# Reading an antibody interface with YkuV, edit by edit

The target is the thiol-disulfide oxidoreductase YkuV from Bacillaceae: MQLRESIPDLSGATNWLHQEIRKEELEHGLPVLIHFWSVSCDSCKRNIPVLNSVMEAHKGKIQVIAVHMPRSEKDKDLKQVIQQAQKYNIVQPIAIDDQYSLAHSFSVRTVPAYFLFDGEGQLRYKQTSGSARLLKKRIERFVD

The starting Fv, numbered sequentially along each of its heavy and light chains: VH: QVQLQESGPGLVKPSETLSLTCTVSGFFLSNGYYHWVRQAPGKGLEWLGVIHLFGFERYNTPFTSRLTISVDTSKNQFSLKLSSVTAADTAVYYCARADGSGLSHWGQGTLVTVSS VL: EIVLTQSPDFQSVTPKEKVTITCRASESVYRFLHWYQQKPDQSPKLLIKHVSYLESGIPSRFSGSGSGTDFTLTINSLEAEDAATYYCQQNFNGLYTFGQGTKLEIK

Here is the predicted structure of the unmutated complex.
């Protein structure tokens, strides 16, 4: 996925947890963070508490959507996804991407992956590593 | 069609535990988010908490120490236990189900009175 | 805790008039705001989800608008059956809050 591209359609998700959301239901004028994770991804899970802290500090200034992208058939166990969401306090909408439709639209091959869109829905930053510090710094520059 | 029905005692003594059950019937006996909401006489709606069938749960802050919501999937039921009740807990109690958005399905409500 | 404040608390209304009810959130709830109607001795009924999407079977005279902290429910050409109490509700971050309610009565 290239910089300045628009948010892909989210309708390809297999299922949704917490809330279903369509891209036209996103608040115009606010940045959007879309992050890809898996229940078997230790580096994803290490970053989630940092994301939770950033979202709490900047609530009302950024919209966040999680995408669960399984790394194996074992990762498709919805009970595990729900239990990990409880454990790591993931309360934002979670797209379940068991068919990799969203992964293909975003060109995601590995997790974690982070996509930061501006208030006009254009991609301004992407990160495919587990560096929570870089991600936090980038988000904070965007919500100012 | 999803249908919800509250059941339990209509009278509970102060300091005891209020216990209610919501029985779910219809096509959706699968993945879902189930809520308890109450309404004191002449007052507005108050959200109590939510449970997902696989164990995700959240409680309204004032109730985190007194409230437990649980699920019995073999009976298609979810339950509320509110401990140490007072007269302030007198209300109509509703169970409800969310379909990924708002609370789209509601039970009929059951009045619980807390009195000696 | 996110507080939702509705305005007005009560309104006496004439049939066929346009009615506007507001809901103000203490902090942004984005578009995670829903509207309910409750008639006397009945359970609440979901009218509008995600600010502006009408539930199936809800008359088109109902509409919703807003985002962030300021939201409006509009009834265009009020009917007598619309006399009820109306609630806004948010579910941002997995916590749910209701507004205090707005009661509409027919003159």
């Amino acid at each position: 996925m290239q910089l300045r591209e628009s948010i892909p359609d989210l309708s390809g998700a297999t299922n949704w947890l917490h809330q279903e959301i369509r891209k036209e239901e996103l608040e115009h004028g606010l940045p959007v963070l879309i992050h890809f994770w898996s229940v078997s991804c230790d580096s994803c899970k290490r970053n989630i508490p940092v994301l939770n802290s950033v979202m709490e500090a900047h609530k009302g200034k950024i919209q966040v959507i999680a995408v669960h992208m399984p790394r194996s058939e074992k990762d498709k166990d919805l009970k595990q996804v729900i239990q990990q969401a409880q454990k790591y306090n993931i309360v934002q909408p979670i797209a379940i991407d068991d068919q990799y439709s969203l992964a293909h639209s975003f060109s995601v091959r590995t997790v974690p992956a982070y996509f930061l869109f501006d208030g006009e829905g254009q991609l301004r930053y992407k990160q495919t590593s587990g560096s929570a510090r870089l991600l936090k710094k980038r988000i904070e520059r965007f919500v100012d | 069609q999803v249908q919800l029905q509250e059941s339990g005692p209509g009278l509970v003594k102060p300091s005891e535990t209020l216990s209610l059950t919501c029985t779910v019937s219809g096509f959706f006996l699968s993945n879902g988010y189930y809520h308890w909401v109450r309404q004191a006489p002449g007052k507005g709606l108050e959200w109590l908490g939510v449970i997902h069938l696989f164990g995700f749960e959240r409680y309204n802050t004032p109730f985190t120490s007194r409230l437990t919501i649980s699920v019995d999937t073999s009976k298609n039921q979810f339950s509320l236990k509110l401990s140490s009740v007072t007269a302030a807990d007198t209300a109509v109690y509703y169970c409800a189900r969310a379909d990924g958005s708002g609370l789209s399905h509601w039970g009929q409500g059951t009045l619980v009175t807390v009195s000696s | 805790e996110i507080v939702l404040t509705q305005s007005p608390d009560f309104q006496s209304v004439t049939p066929k008039e346009k009615v506007t009810i507001t809901c103000r959130a203490s902090e942004s709830v984005y578009r995670f705001l829903h509207w309910y109607q409750q008639k006397p001795d009945q359970s609440p009924k979901l009218l509008i989800k995600h600010v502006s999407y009408l539930e199936s079977g809800i008359p088109s005279r109902f509409s919703g608008s807003g985002s962030g902290t300021d939201f409006t429910l509009t009834i265009n050409s009020l009917e007598a059956e619309d006399a009820a109490t109306y609630y806004c509700q948010q579910n941002f971050n997995g916590l749910y809050t209701f507004g205090q309610g707005t009661k509409l009565e027919i003159k």

Nothing here is measured experimentally; both the structures and the binding effects are computational predictions.

## The light-chain loops and heavy CDR-H1 and CDR-H2

Step 1 is light F32Q, which probably binds far worse than the template, meaning the best design so far. Light Phe32 in CDR-L1 rests against target Gln19, Ile21 and Pro93, bridging two loops. With glutamine, the complex cannot be modelled reliably, so there are no new contacts to read. A flexible amide is presumably a poor substitute for a flat ring on this partly nonpolar patch.

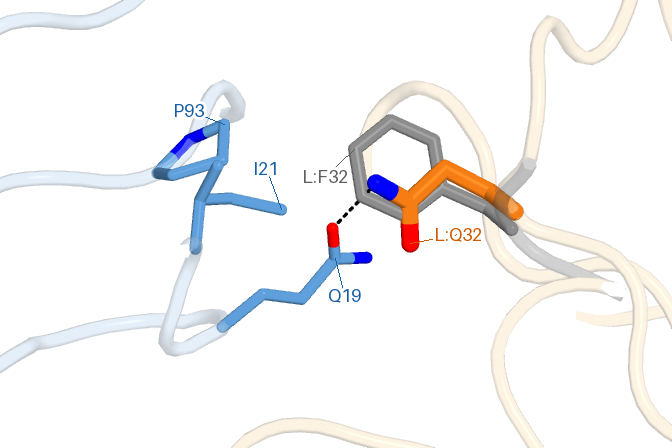
Light F32Q beside target Gln19, Ile21 and Pro93, with the old side chain gray, the new one orange and target residues blue. Here and below, any dashes link polar atoms that lie close in one sampled model; only those that persist from model to model count as bonds in the text.

Step 2, heavy H52I with light R31E/N93W, is predicted to weaken binding sharply. In the template, heavy His52 touches target Ile82, light Arg31 meets target Glu25, and light Asn93 meets target Val91. The variant has no dependable binding geometry. A glutamate might repel target Glu25, and a tryptophan might crowd its neighbours, but no single edit can be blamed.

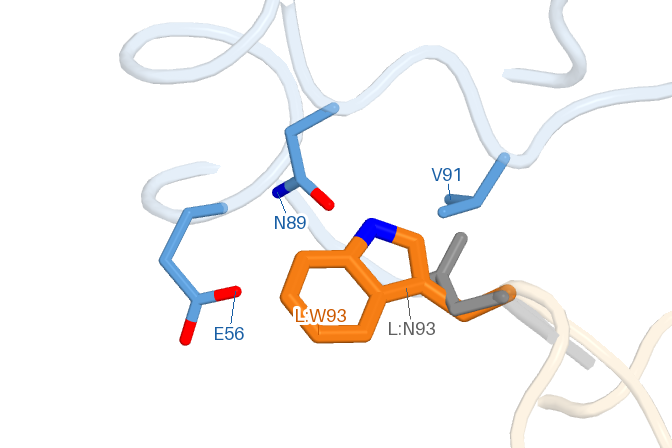
Light N93W near target Glu56, Asn89 and Val91, with the variant laid onto the template's pose.

Where light F32Y is made, in step 3, predicted affinity climbs. The ring still lies against target Gln19 and Ile21, though Pro93 drops out of contact in this model. Elsewhere, heavy Asn31 gains hydrogen bonds to target Asn15 and the Trp16 backbone, while heavy Arg58 loses its bonds to target Gln86 and Asn89. Taken with step 1, this suggests the site prefers an aromatic ring, although the local contacts don't explain the hydroxyl's advantage. Light Tyr32 joins the template.

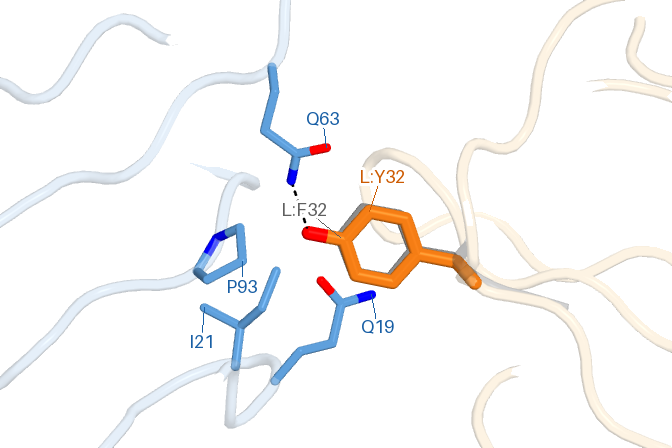
Light F32Y among target Gln19, Ile21, Gln63 and Pro93.

In step 4, the binder bearing heavy Y33R/E57Q and light R31N is expected to stick far less well than the template. Heavy Tyr33 normally leans on target His18 and hydrogen-bonds to both its side chain and its backbone, while the heavy Glu57 backbone bonds to target Gln86. No trustworthy pose emerges after the edits. Losing the tyrosine's close fit is a plausible cause, but the other edits may contribute.

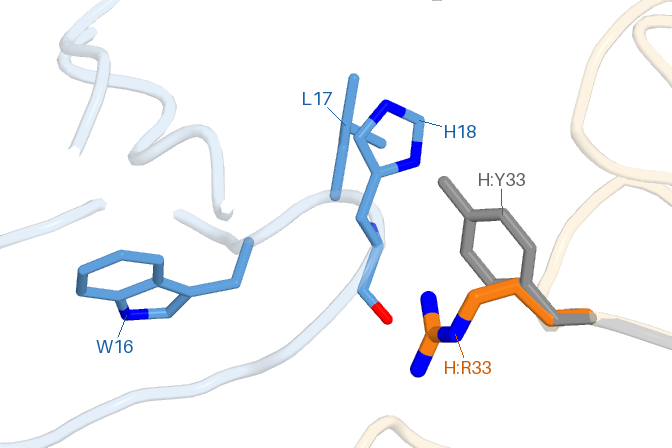
Heavy Y33R near target Trp16, Leu17 and His18, with the variant superimposed on the template's pose.

## The CDR3 loops and their surroundings

With heavy S101K and light N91L installed, step 5 gives what is predicted to be a superior binder. Heavy Ser101 has no lasting contact, whereas lysine reaches along target Glu20 and forms a salt bridge with Glu25, a natural match for this acidic patch. Light Leu91 trades a backbone hydrogen bond to target Gln19 for packing against it. Heavy Arg58 also recovers its hydrogen bonds, and light Tyr30 gains one to the target Gly60 backbone. The credit cannot be divided, and both edits carry forward.

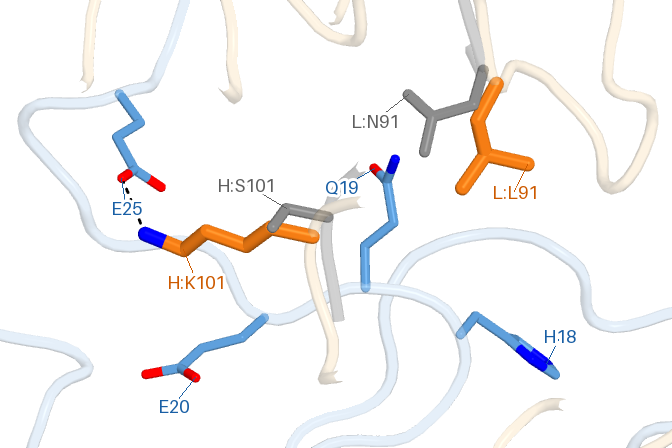
Heavy S101K and light N91L with target His18, Gln19, Glu20 and Glu25.

Step 6, the binder with heavy E57H, is computed to be a hit comparable to the template. Both residues hydrogen-bond to target Gln86 through their own backbone, which likely explains why swapping the side chain matters so little. The template keeps heavy Glu57.

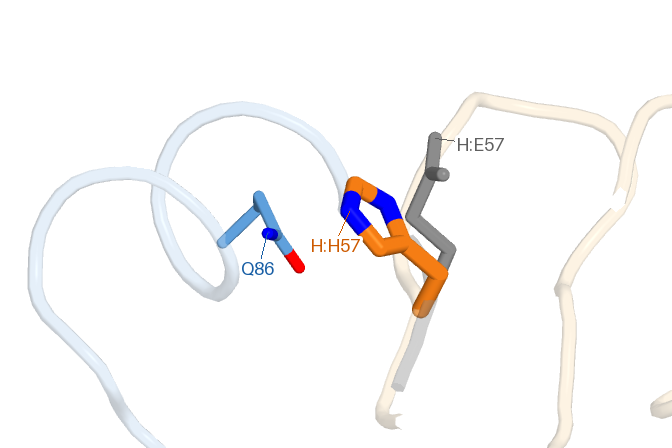
Heavy E57H next to target Gln86.

Step 7 is light H50Y/L91Q/N93M, which probably binds much worse than the template. Light Tyr50 still touches target Glu25, but replaces histidine's hydrogen bond to it with one to the Glu20 backbone. Light Gln91 adds a backbone hydrogen bond to target Gln19, and light Met93 reaches target Met55 as well as Val91. These contacts look reasonable and don't account for so large a drop.

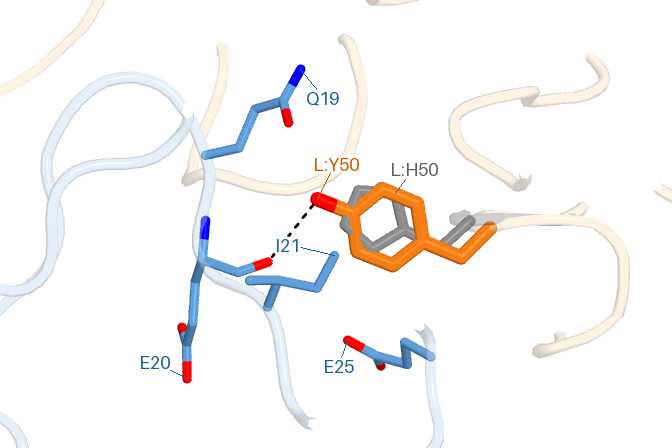
Light H50Y beside target Gln19, Glu20, Ile21 and Glu25.

Step 8, heavy F54G/K101T with light Y53T, greatly weakens modelled binding. Heavy Phe54 ordinarily covers Leu78, Lys79 and Ile82 on a target helix, while heavy Lys101 and light Tyr53 both engage target Glu25. The variant cannot be placed with confidence. Removing two rings and a positive charge likely undermines both patches at once.

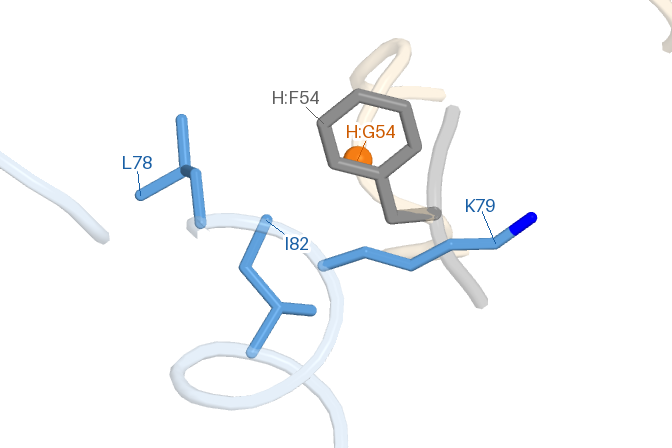
Heavy F54G opposite target Leu78, Lys79 and Ile82.

Where heavy K101T and light L91N are made, in step 9, expected affinity slips. Threonine only grazes target Glu20, and the salt bridge to Glu25 disappears. Light Asn91 swaps leucine's packing on target Gln19 for backbone and side-chain hydrogen bonds. Further away, heavy Arg58 loses its hydrogen bonds and light Glu27 its salt bridge to target Lys59. The missing lysine is a tempting explanation, though this pair doesn't isolate it, and the template stays as it is.

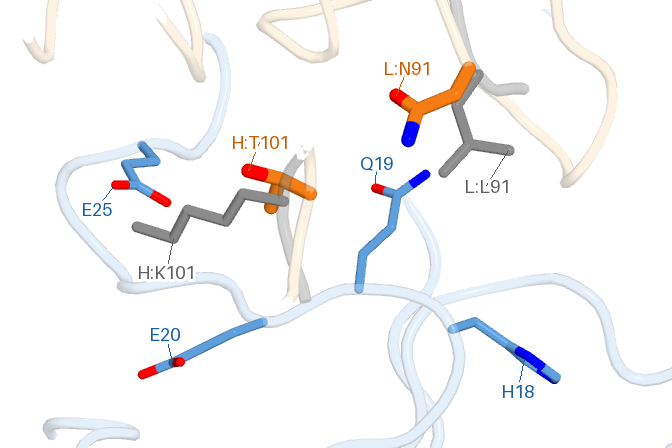
Heavy K101T and light L91N around target His18, Gln19, Glu20 and Glu25.

## CDR-H2 and the surface around target His18

In step 10, the binder bearing heavy F56Y/G100S and light Y32F is predicted to stick less well than the template. Heavy Tyr56 keeps target His18 and Gln86 but loses Ala85. Heavy Ser100 retains glycine's backbone bond to target Glu20 and adds contact with Gln19, while light Phe32 touches the same residues as the tyrosine.

New polar contacts appear elsewhere, including a salt bridge from heavy Lys101 to target Glu20, yet heavy Asn31 lets go of target Asn15, Trp16 and Leu78. That mirrors step 3, so reversing the light-chain edit may explain part of the loss.

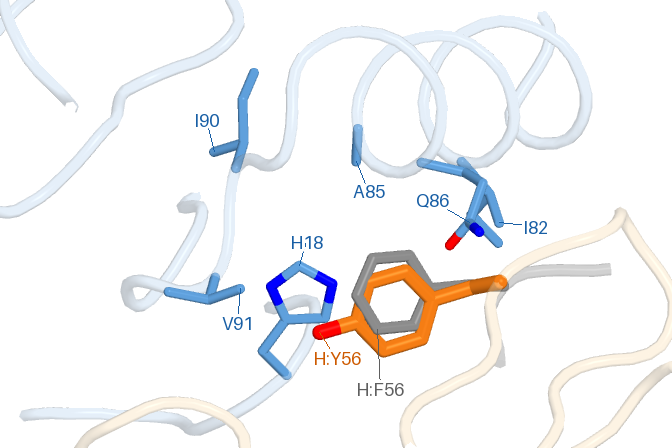
Heavy F56Y among target His18, Ile82, Ala85, Gln86, Ile90 and Val91.

With heavy L53I and light L91N/G94I installed, step 11 is expected to prove a superior binder. Light Gly94 merely brushes target Val91, whereas isoleucine settles against both Val91 and His18. Light Asn91 again exchanges packing for hydrogen bonds to target Gln19. Heavy position 53 makes no sustained contact with either side chain, and heavy Arg58 loses its bonds to the target.

Added nonpolar packing at light position 94 is the likeliest contributor, since L91N also appears in the weaker-ranked step 9, but that remains an inference. All three edits enter the template.

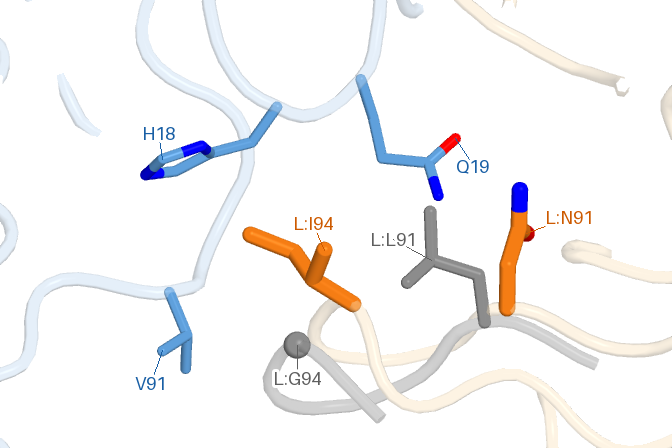
Light L91N/G94I beside target His18, Gln19 and Val91.

Step 12 is heavy F54R alone, and relative to the template it probably binds far worse. Arginine still reaches target Lys79 and Ile82 but gives up Leu78. Heavy Asn31 also loses target Leu78, heavy Lys101 stops packing against target Glu20, and light His50 loses its hydrogen bond to target Glu25. This helix face seems to want a hydrophobic ring, and a positive charge beside target Lys79 may add to the penalty.

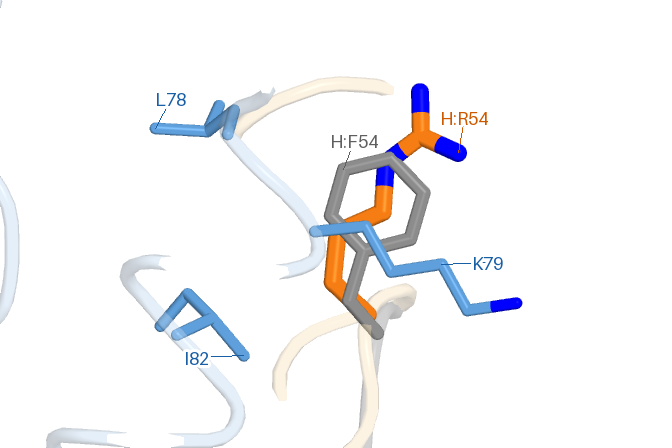
Heavy F54R against target Leu78, Lys79 and Ile82.

Step 13, heavy N31F/F56V with light E27W, severely weakens computed binding. In the template, heavy Asn31 hydrogen-bonds to the target strand at Asn15 and Trp16, heavy Phe56 spans target His18, Ile82, Ala85 and Gln86, and light Glu27 pairs with target Lys59. The variant yields no convincing complex. Its side chains seem ill suited to those jobs, as phenylalanine lacks the amide, valine the reach and tryptophan the charge.

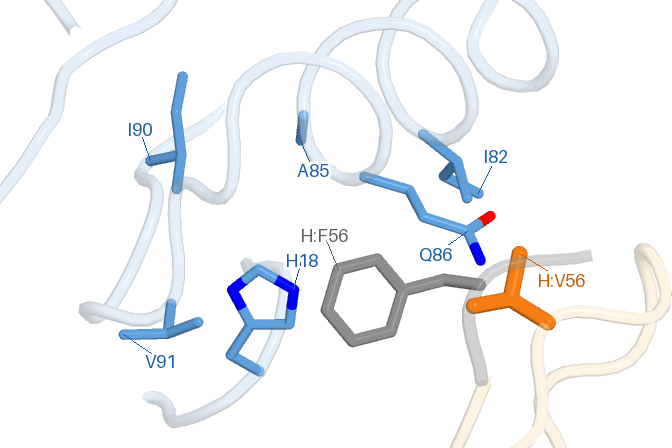
Heavy F56V with target His18, Ile82, Ala85, Gln86, Ile90 and Val91.

Where heavy Y33F/F54N and light I94G are made, in step 14, predicted affinity falls steeply. Heavy Phe33, lacking the hydroxyl, loses tyrosine's hold on target Leu17 and His18 and only skims Trp16. Heavy Asn54 keeps just Leu78 of the target helix patch, and light Gly94 gives up isoleucine's packing for a faint touch on target His18 and Gln19. Heavy Asn31 and His52 lose contacts too. A new hydrogen bond from light Ser67 to target Glu27 apparently cannot compensate.

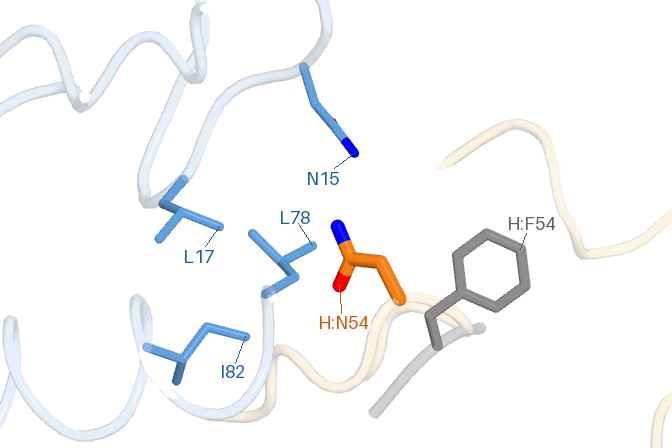
Heavy F54N near target Asn15, Leu17, Leu78 and Ile82, with the template laid onto the variant's pose.

## What YkuV wants from a binder

The best design of the series is the step 11 template, which differs from the start by heavy L53I/S101K and light F32Y/G94I. Its interface is confidently modelled, and it is predicted to bind far better than the starting Fv.

Its sequence: VH: QVQLQESGPGLVKPSETLSLTCTVSGFFLSNGYYHWVRQAPGKGLEWLGVIHIFGFERYNTPFTSRLTISVDTSKNQFSLKLSSVTAADTAVYYCARADGKGLSHWGQGTLVTVSS VL: EIVLTQSPDFQSVTPKEKVTITCRASESVYRYLHWYQQKPDQSPKLLIKHVSYLESGIPSRFSGSGSGTDFTLTINSLEAEDAATYYCQQNFNILYTFGQGTKLEIK

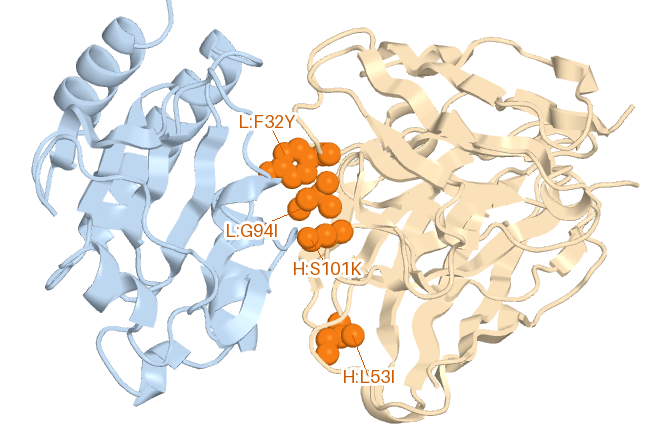
The whole final complex, with the target pale blue, the binder pale orange and side chains that differ from the start as orange spheres.

The predictions favor aromatic rings on two target surfaces. Single edits support heavy Phe54 on the helix carrying Leu78 and Ile82, and a ring at light position 32, preferably tyrosine, over target Gln19 and Ile21. Combined edits suggest keeping heavy Tyr33 and Phe56 around target His18, with hydrophobic light Ile94 against His18 and Val91.

Around those rings, the models favor matched polar partners: a long, positive heavy Lys101 for target Glu20 and Glu25, light His50 for target Glu25, and heavy Asn31 for the target strand. None of these is tested alone. Heavy position 57, which bonds through its backbone, tolerates histidine, and both asparagine and leucine at light position 91 occur in improved variants.

The predictions argue against replacing the central rings with small, polar or charged side chains, and against dropping the positive charge facing the acidic patch. Extra contacts elsewhere do not reliably make up for such losses.